# An Antibody Fv Facing the Cys73–Ala76 Loop of a Ferredoxin

## The chemical problem

The target is a ferredoxin from Actinomycetes, a small protein of the kind that carries electrons on an iron–sulfur cluster. The site poses a mixed problem. Its centre is a loop, Cys73 to Ala76, where Pro74 and Trp75 offer nonpolar surface beside exposed backbone groups. Around it lie acids (Asp19, Glu21, Asp71, Glu79), two bases (Arg31, Lys67) and the ring of Tyr24. A binder must cover greasy surface and answer charge within a small area.

Nothing here comes from the bench: the structures are models, and every effect is a computed judgement of the interface. Whether any of these designs binds in reality is unknown.

Target sequence: MTDTGTRTASGAGVTITIDHELCYGTGACARRASDVFVILGDVQAETGKSYVRADVAWDQVDGATVKSAADACPWAAIEVSG

The binder is an antibody Fv. Its residues are labelled VH or VL and numbered sequentially along each chain, not by an antibody scheme.

Starting design: VH: QVQLVQSGAEVKKPGSSVKVSCKASGGSYDFLVISWVRQAPGQGLEWMGWILIDYGKTNYAQKFQGRVIITADESSNTAYMELNSLKSEDTAVYYCAKDNTRIMVGGRYEAANYLDIWGQGTMVTVSS VL: DIVLTQTPLSLPVSLGDQASISCRSSQSVSKNSRYSLFHWYLQKPGQSPKLLIYKISNRASGVPDRFSGSGSGTDFTLKISRVEAEDLGVYFCSQSYGPKSITFGAGTKLELK

## VH Arg102 and the first light-chain loop

The first round combines R102H in VH with R34L in VL. The pair is predicted to be strongly deleterious, and the parent stays. In the parent, the side chain of VH Arg102, in CDR-H3, hydrogen-bonds to the backbone of the target's Asp71 and Cys73, while VL Arg34, in CDR-L1, forms a salt bridge with the target's Asp19. With both replaced, the model no longer places either residue with confidence. Leucine cannot answer an acid's charge, which probably contributes, but the round does not separate the two losses.

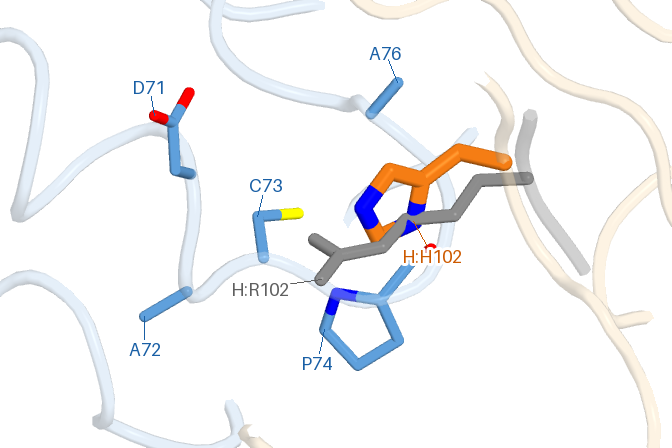
VH R102H near target residues Asp71, Ala72, Cys73, Pro74 and Ala76, with the old side chain gray, the new one orange and the target blue. These views use one predicted model apiece and draw its polar contacts as dashes; a bond that most other predictions lack is treated as absent in the text.

The second round makes three substitutions: D99L and A111P in VH, and Y35R in VL. Computed binding goes up, and all three pass into the new parent. VL Tyr35 hydrogen-bonds to the target's Asp19 and lies against Asp19, Glu21 and Leu22; Arg35 instead forms salt bridges with both acids and keeps its contact with Leu22. VH Pro111 still covers Leu22, as alanine did, and VH residue 99 has no steady contact before or after. A positive charge between two acids is a likely source of the gain, though the other two edits may share in it.

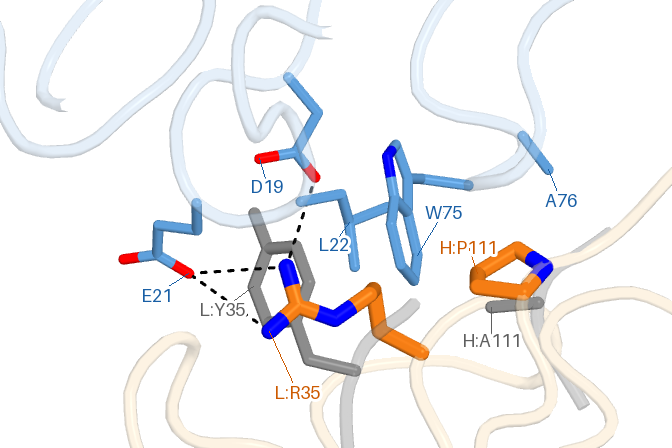
VL Y35R and VH A111P near target residues Asp19, Glu21, Leu22, Trp75 and Ala76.

## CDR-H2 Leu52 and the flank of CDR-H3

Next come L52F in VH and G98D in VL. Predicted binding is reduced, so the parent is kept. VH Leu52 makes only light contact with the target's Thr26 and Trp75, whereas Phe52 lies firmly against Pro74 and Trp75. That looks like an improvement, so the contacts at position 52 do not explain the result. VL Asp98 touches nothing steadily, but its neighbour Pro99 loses a backbone hydrogen bond to the target's Tyr24. An added negative charge near an acidic surface may also be a cost.

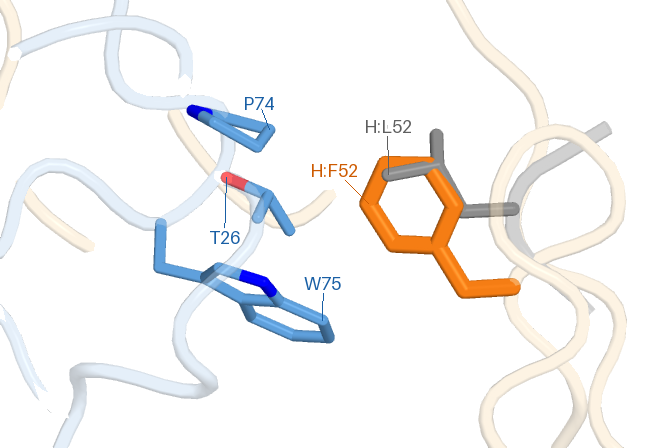
VH L52F near target residues Thr26, Pro74 and Trp75.

The following round places M104R and E110V together in CDR-H3 of VH. The combination is predicted to be beneficial and becomes the parent. Neither residue 104 has a steady target contact, and Val110 grazes the target's Ala76 just as Glu110 did. Elsewhere, VH Val33 now lies against Trp75. The direct contacts explain little; one inference is that a VH with one acid fewer and one base more is better matched to a largely acidic site.

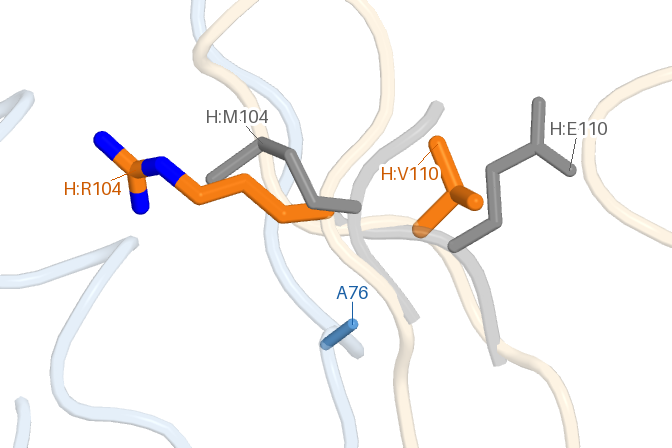
VH E110V and M104R, with target residue Ala76.

## Asp71, Trp75 and Lys67

The next round tests Y109S in VH with K100Y in VL. Computed binding goes down, and neither is carried forward. VH Tyr109 lies against the target's Asp71; Ser109 hydrogen-bonds to the same residue but covers less of it. VL residue 100 makes slight contact with Tyr24 either way, tyrosine adding a light touch on Glu46. VH Arg104 gains a salt bridge with Asp71, yet VH Val33 loses its contact with Trp75. The smaller surface of serine probably matters, although the loss of a positive charge at VL 100 could contribute.

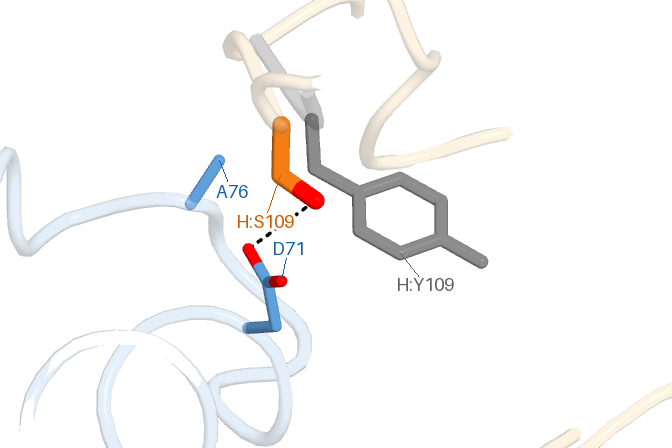
VH Y109S near target residues Asp71 and Ala76.

V33L in VH is then paired with L37Y in VL. This round, too, is predicted to be deleterious, and the parent stands. Both valine and leucine at VH 33, in CDR-H1, rest against the target's Trp75. VL Leu37 has a faint contact with Leu22 that tyrosine does not keep. So small a change in contacts does not really account for the drop.

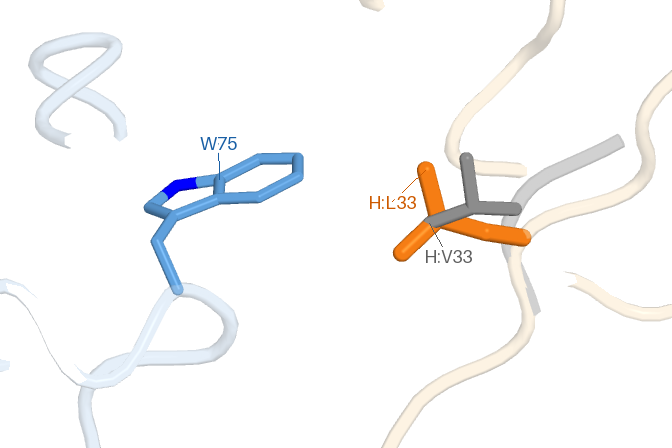
VH V33L near target residue Trp75.

Three substitutions follow: Y29F and R108S in VH, and S33D in VL. Their combined effect is predicted to be neutral, and the parent is retained. VH residue 29 and VL residue 33 have no steady target contact in either form. VH Arg108 has only a slight contact with the target's Glu79 in this parent, and Ser108 grazes Lys67 instead. With so little at stake at position 108, its replacement plausibly costs little.

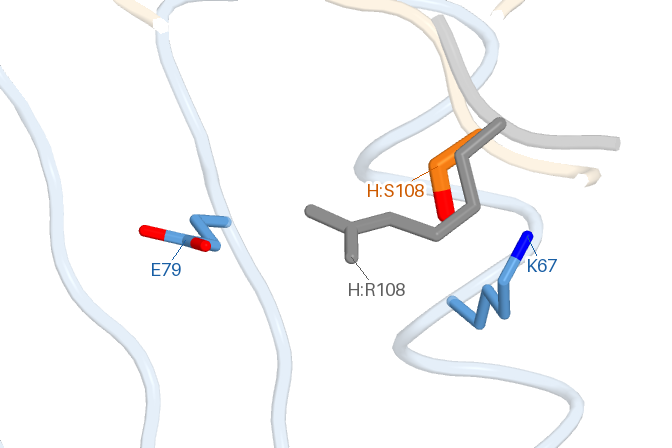
VH R108S near target residues Lys67 and Glu79.

T101A and R108G, both in CDR-H3 of VH, make up the next round. Predicted binding is reduced, and the parent does not change. The side chain of VH Thr101 hydrogen-bonds to the backbone of the target's Pro74 and also lies against Trp75. Alanine keeps only the second contact. VH Gly108 lightly touches Lys67 and Asp71 rather than Glu79. Alanine gives up a polar contact and adds no new one, which is a reasonable explanation, but the glycine may contribute.

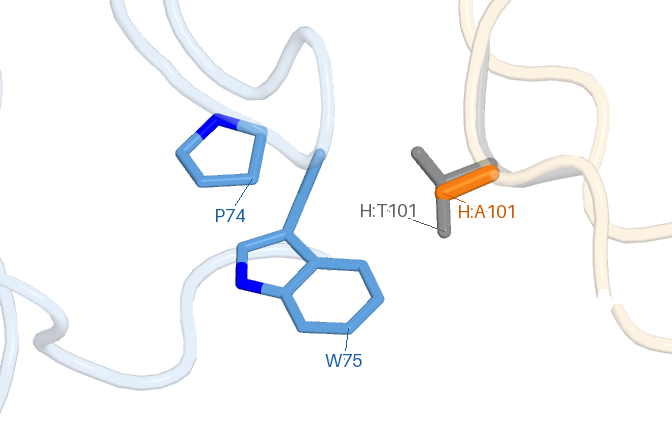
VH T101A near target residues Pro74 and Trp75.

## VL position 35 and the acidic edge

One round now alters three contact residues: R102S and Y109V in VH, and R35D in VL. It is predicted to be severely deleterious, leaving the parent in place. VH Ser102 hydrogen-bonds to the backbone of the target's Pro74 instead of Asp71 and Cys73, and VH Val109 still lies against Asp71. VL Arg35, which forms a salt bridge with Asp19 and covers Leu22, becomes an aspartate with no steady contact. Like charges repel, so an acid facing Asp19 is a likely part of the damage; the share of each edit remains unknown.

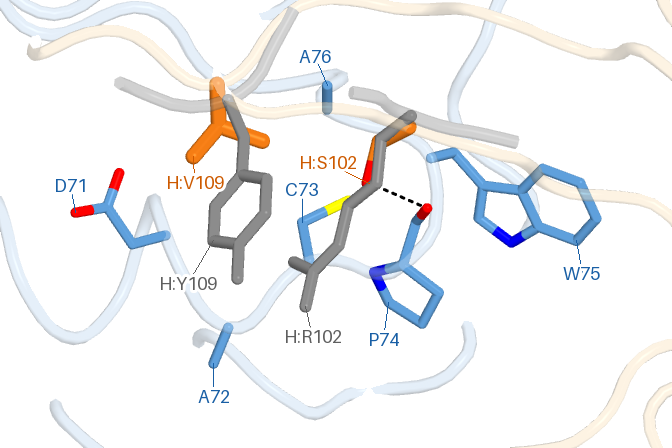
VH R102S and Y109V near target residues Asp71, Ala72, Cys73, Pro74, Trp75 and Ala76.

P111A in VH is next tried with R35H in VL. Predicted binding is essentially unchanged, and the parent remains. VH Pro111 covers the target's Leu22 and Ala76, while alanine reaches only Leu22. VL His35 retains just slight contact with Asp19 and Leu22, and VL Arg34 loses a hydrogen bond to the backbone of Ala76. Against these losses stands one new contact, VH Leu52 against Pro74. Whether that is what balances them, the contacts cannot say.

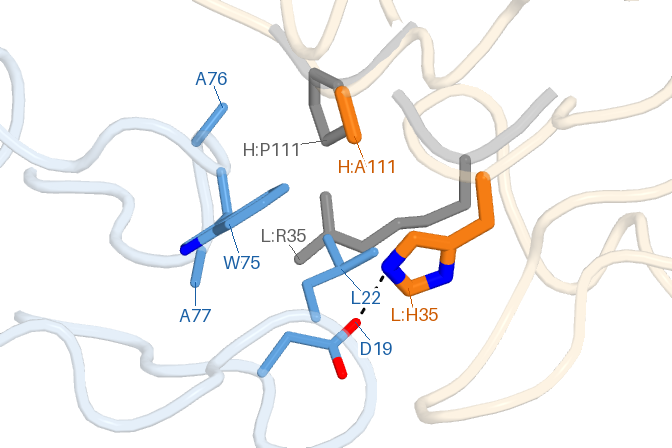
VL R35H and VH P111A near target residues Asp19, Leu22, Trp75, Ala76 and Ala77.

The next combination is Y55I and T58L in VH with R35K in VL. It lowers computed binding and is set aside. VH Tyr55, in CDR-H2, lies against the target's Thr26 and Arg31 and hydrogen-bonds to Arg31; isoleucine touches only Thr26. VH residue 58 grazes Glu46 in both forms. VL Lys35 keeps the salt bridge with Asp19 but not the contact with Leu22. The loss of tyrosine's aromatic surface is a plausible cause, though not an isolated one.

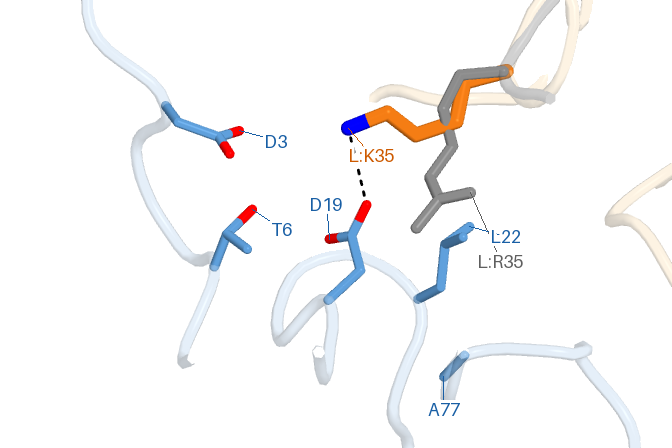
VL R35K near target residues Asp3, Thr6, Asp19, Leu22 and Ala77.

## CDR-H2 position 55 and CDR-H3 position 101

L52V and Y55F, both in CDR-H2 of VH, are combined next. Predicted binding falls sharply, and the parent is kept. Val52 retains a faint contact with the target's Trp75 but loses the one with Thr26. Phe55 still lies against Thr26 and Arg31, without the hydrogen bond to Arg31. Valine's smaller size and phenylalanine's missing hydroxyl could both contribute.

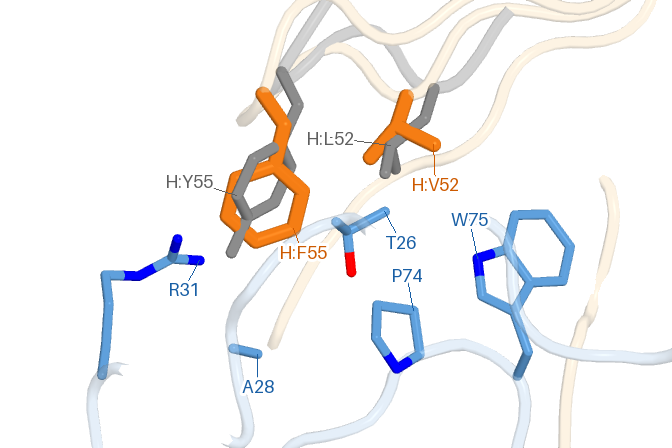
VH Y55F and L52V near target residues Thr26, Ala28, Arg31, Pro74 and Trp75.

Y55F returns in the following round, this time beside T101P in VH. The outcome is predicted to be neutral, so the parent holds. Phe55 now touches only Thr26 on the target, and Pro101 loses the hydrogen bond to the backbone of Pro74 while lying against both Pro74 and Trp75. VH Phe31 also reaches Cys73, and VH Leu99 reaches Trp75. This added nonpolar contact may offset the lost polar ones. The result also shifts some suspicion for the previous fall toward L52V.

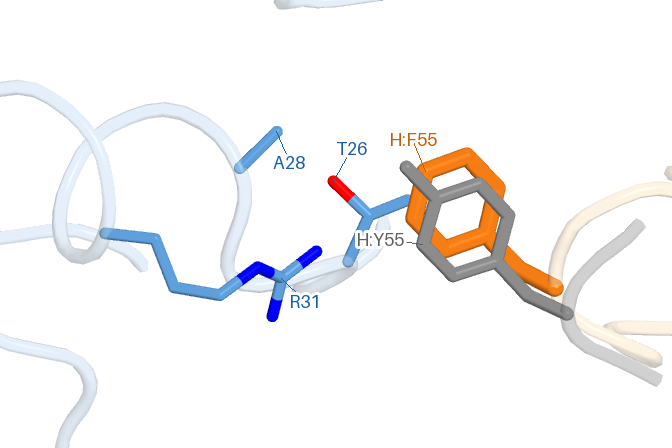
VH Y55F near target residues Thr26, Ala28 and Arg31.

T101M and N113L in VH now join R35V in VL. Together they are predicted to be strongly deleterious, and none is kept. VH Met101 holds its place against the target's Trp75 but has no hydrogen bond to Pro74. VH residue 113 grazes Leu22 before and after. VL Val35 makes only slight contact with Asp19 and Leu22, and its nonpolar side chain offers the acid neither charge nor a hydrogen bond. That is a likely contribution, with methionine's share unresolved.

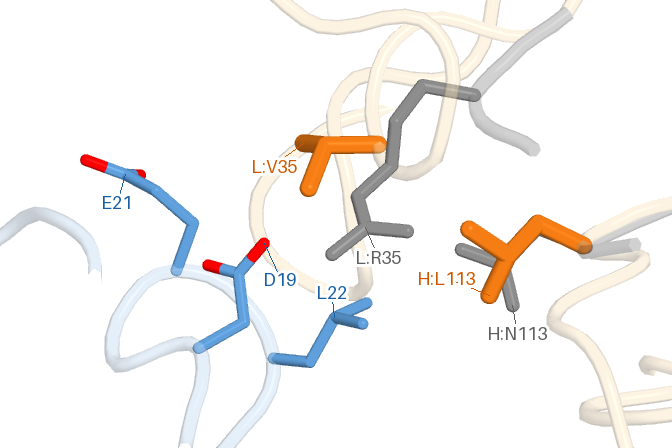
VL R35V and VH N113L near target residues Asp19, Glu21 and Leu22, with the old binder laid onto the new pose.

## CDR-H1 and the outer contacts

The next round pairs S28T in VH with S30P in VL. It is predicted to be beneficial, and both substitutions enter the parent. Neither residue has a steady target contact in either form, so any benefit must be indirect. On the light chain, Arg35 now lies against the target's Glu21, Tyr97 hydrogen-bonds to Glu21, and Pro99 covers Leu22; VH Pro111 gives up its own contact with Leu22. How the edits bring this about is not visible in the contacts.

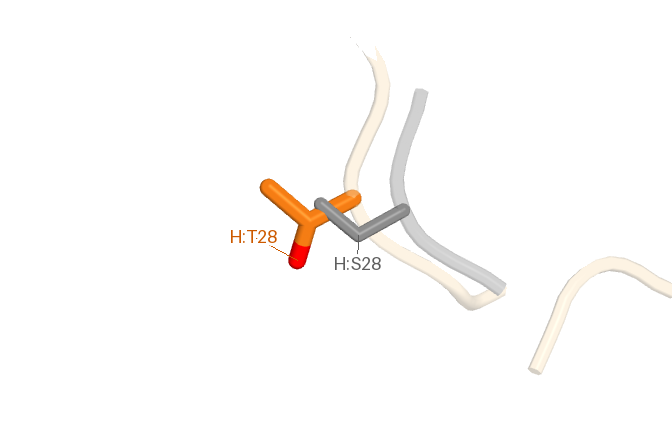
VH S28T, with no target residue close enough to be drawn.

Y29F and F31N, both in CDR-H1 of VH, come next. Computed binding goes down, and the parent stays. VH residue 29 again touches nothing steadily. Asn31 still lies against the target's Pro74, but a polar side chain suits that nonpolar surface less well than phenylalanine, a likely reason for the loss. The light-chain contacts gained in the previous round, with Glu21 and Leu22, also disappear.

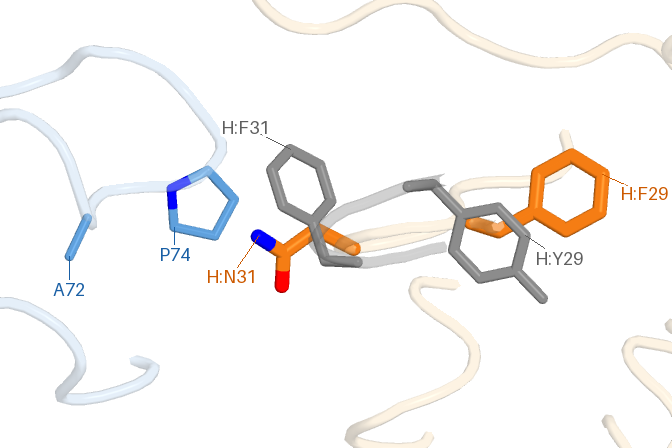
VH F31N and Y29F near target residues Ala72 and Pro74.

Y55W in VH is then tested with Y97Q in VL. The pair is predicted to be deleterious, and the parent is unchanged. VH Trp55 lies against the target's Arg31 but loses both the hydrogen bond to it and the contact with Thr26. VL Gln97 has no steady contact, where Tyr97 both hydrogen-bonds to Glu21 and lies against it. Glutamine's lack of an aromatic ring may matter, but either substitution could be responsible.

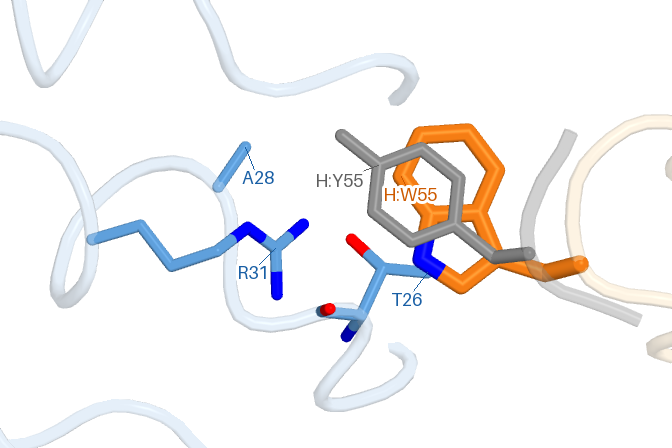
VH Y55W near target residues Thr26, Ala28 and Arg31.

## The assembled interface

The best design overall is the parent formed when S28T and S30P were added. It also carries D99L, M104R, E110V and A111P in VH and Y35R in VL, and its predicted binding is much improved over the starting design.

Final design: VH: QVQLVQSGAEVKKPGSSVKVSCKASGGTYDFLVISWVRQAPGQGLEWMGWILIDYGKTNYAQKFQGRVIITADESSNTAYMELNSLKSEDTAVYYCAKLNTRIRVGGRYVPANYLDIWGQGTMVTVSS VL: DIVLTQTPLSLPVSLGDQASISCRSSQSVPKNSRRSLFHWYLQKPGQSPKLLIYKISNRASGVPDRFSGSGSGTDFTLKISRVEAEDLGVYFCSQSYGPKSITFGAGTKLELK

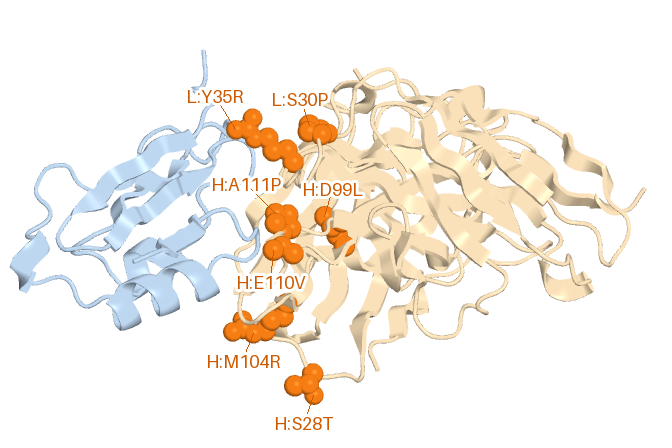
The whole final complex, with the target pale blue, the binder pale orange and the side chains that differ from the start shown as orange spheres.

## What this target wants from a binder

The predictions favor a basic side chain at VL 35, facing the target's Asp19 and Glu21. Arginine is in the best design, and histidine is tolerated in one combination. Lysine keeps the salt bridge but appears only in a losing round, beside other changes. Aspartate and valine both fall in strongly deleterious rounds and are best avoided.

Around the Cys73–Ala76 loop, the predictions favor keeping VH Arg102, whose side chain reaches the backbone of Asp71 and Cys73; histidine and serine there both belong to rounds that fail badly, though never alone. VH 101 should offer either threonine's hydrogen bond or proline's broader nonpolar contact, since alanine and methionine accompany losses. Phenylalanine at VH 31, valine at VH 33 and leucine at VH 52 suit Pro74 and Trp75 better than the alternatives tried, with the same caution about shared rounds.

At the edges, VH 55 favors tyrosine, with phenylalanine tolerated once; isoleucine and tryptophan do worse in company. Tyrosine is also the favored choice at VH 109, against Asp71, and at VL 97, against Glu21. VH 108 is more forgiving, as serine there is part of a neutral round. VH Trp50, Lys57 and Asn59 hold contacts around Tyr24 throughout but are never varied, so their importance is untested. The broad guidance is to meet the acids with positive charge, cover Pro74 and Trp75 with well-sized nonpolar side chains, and avoid placing new acids or undersized residues where those contacts form.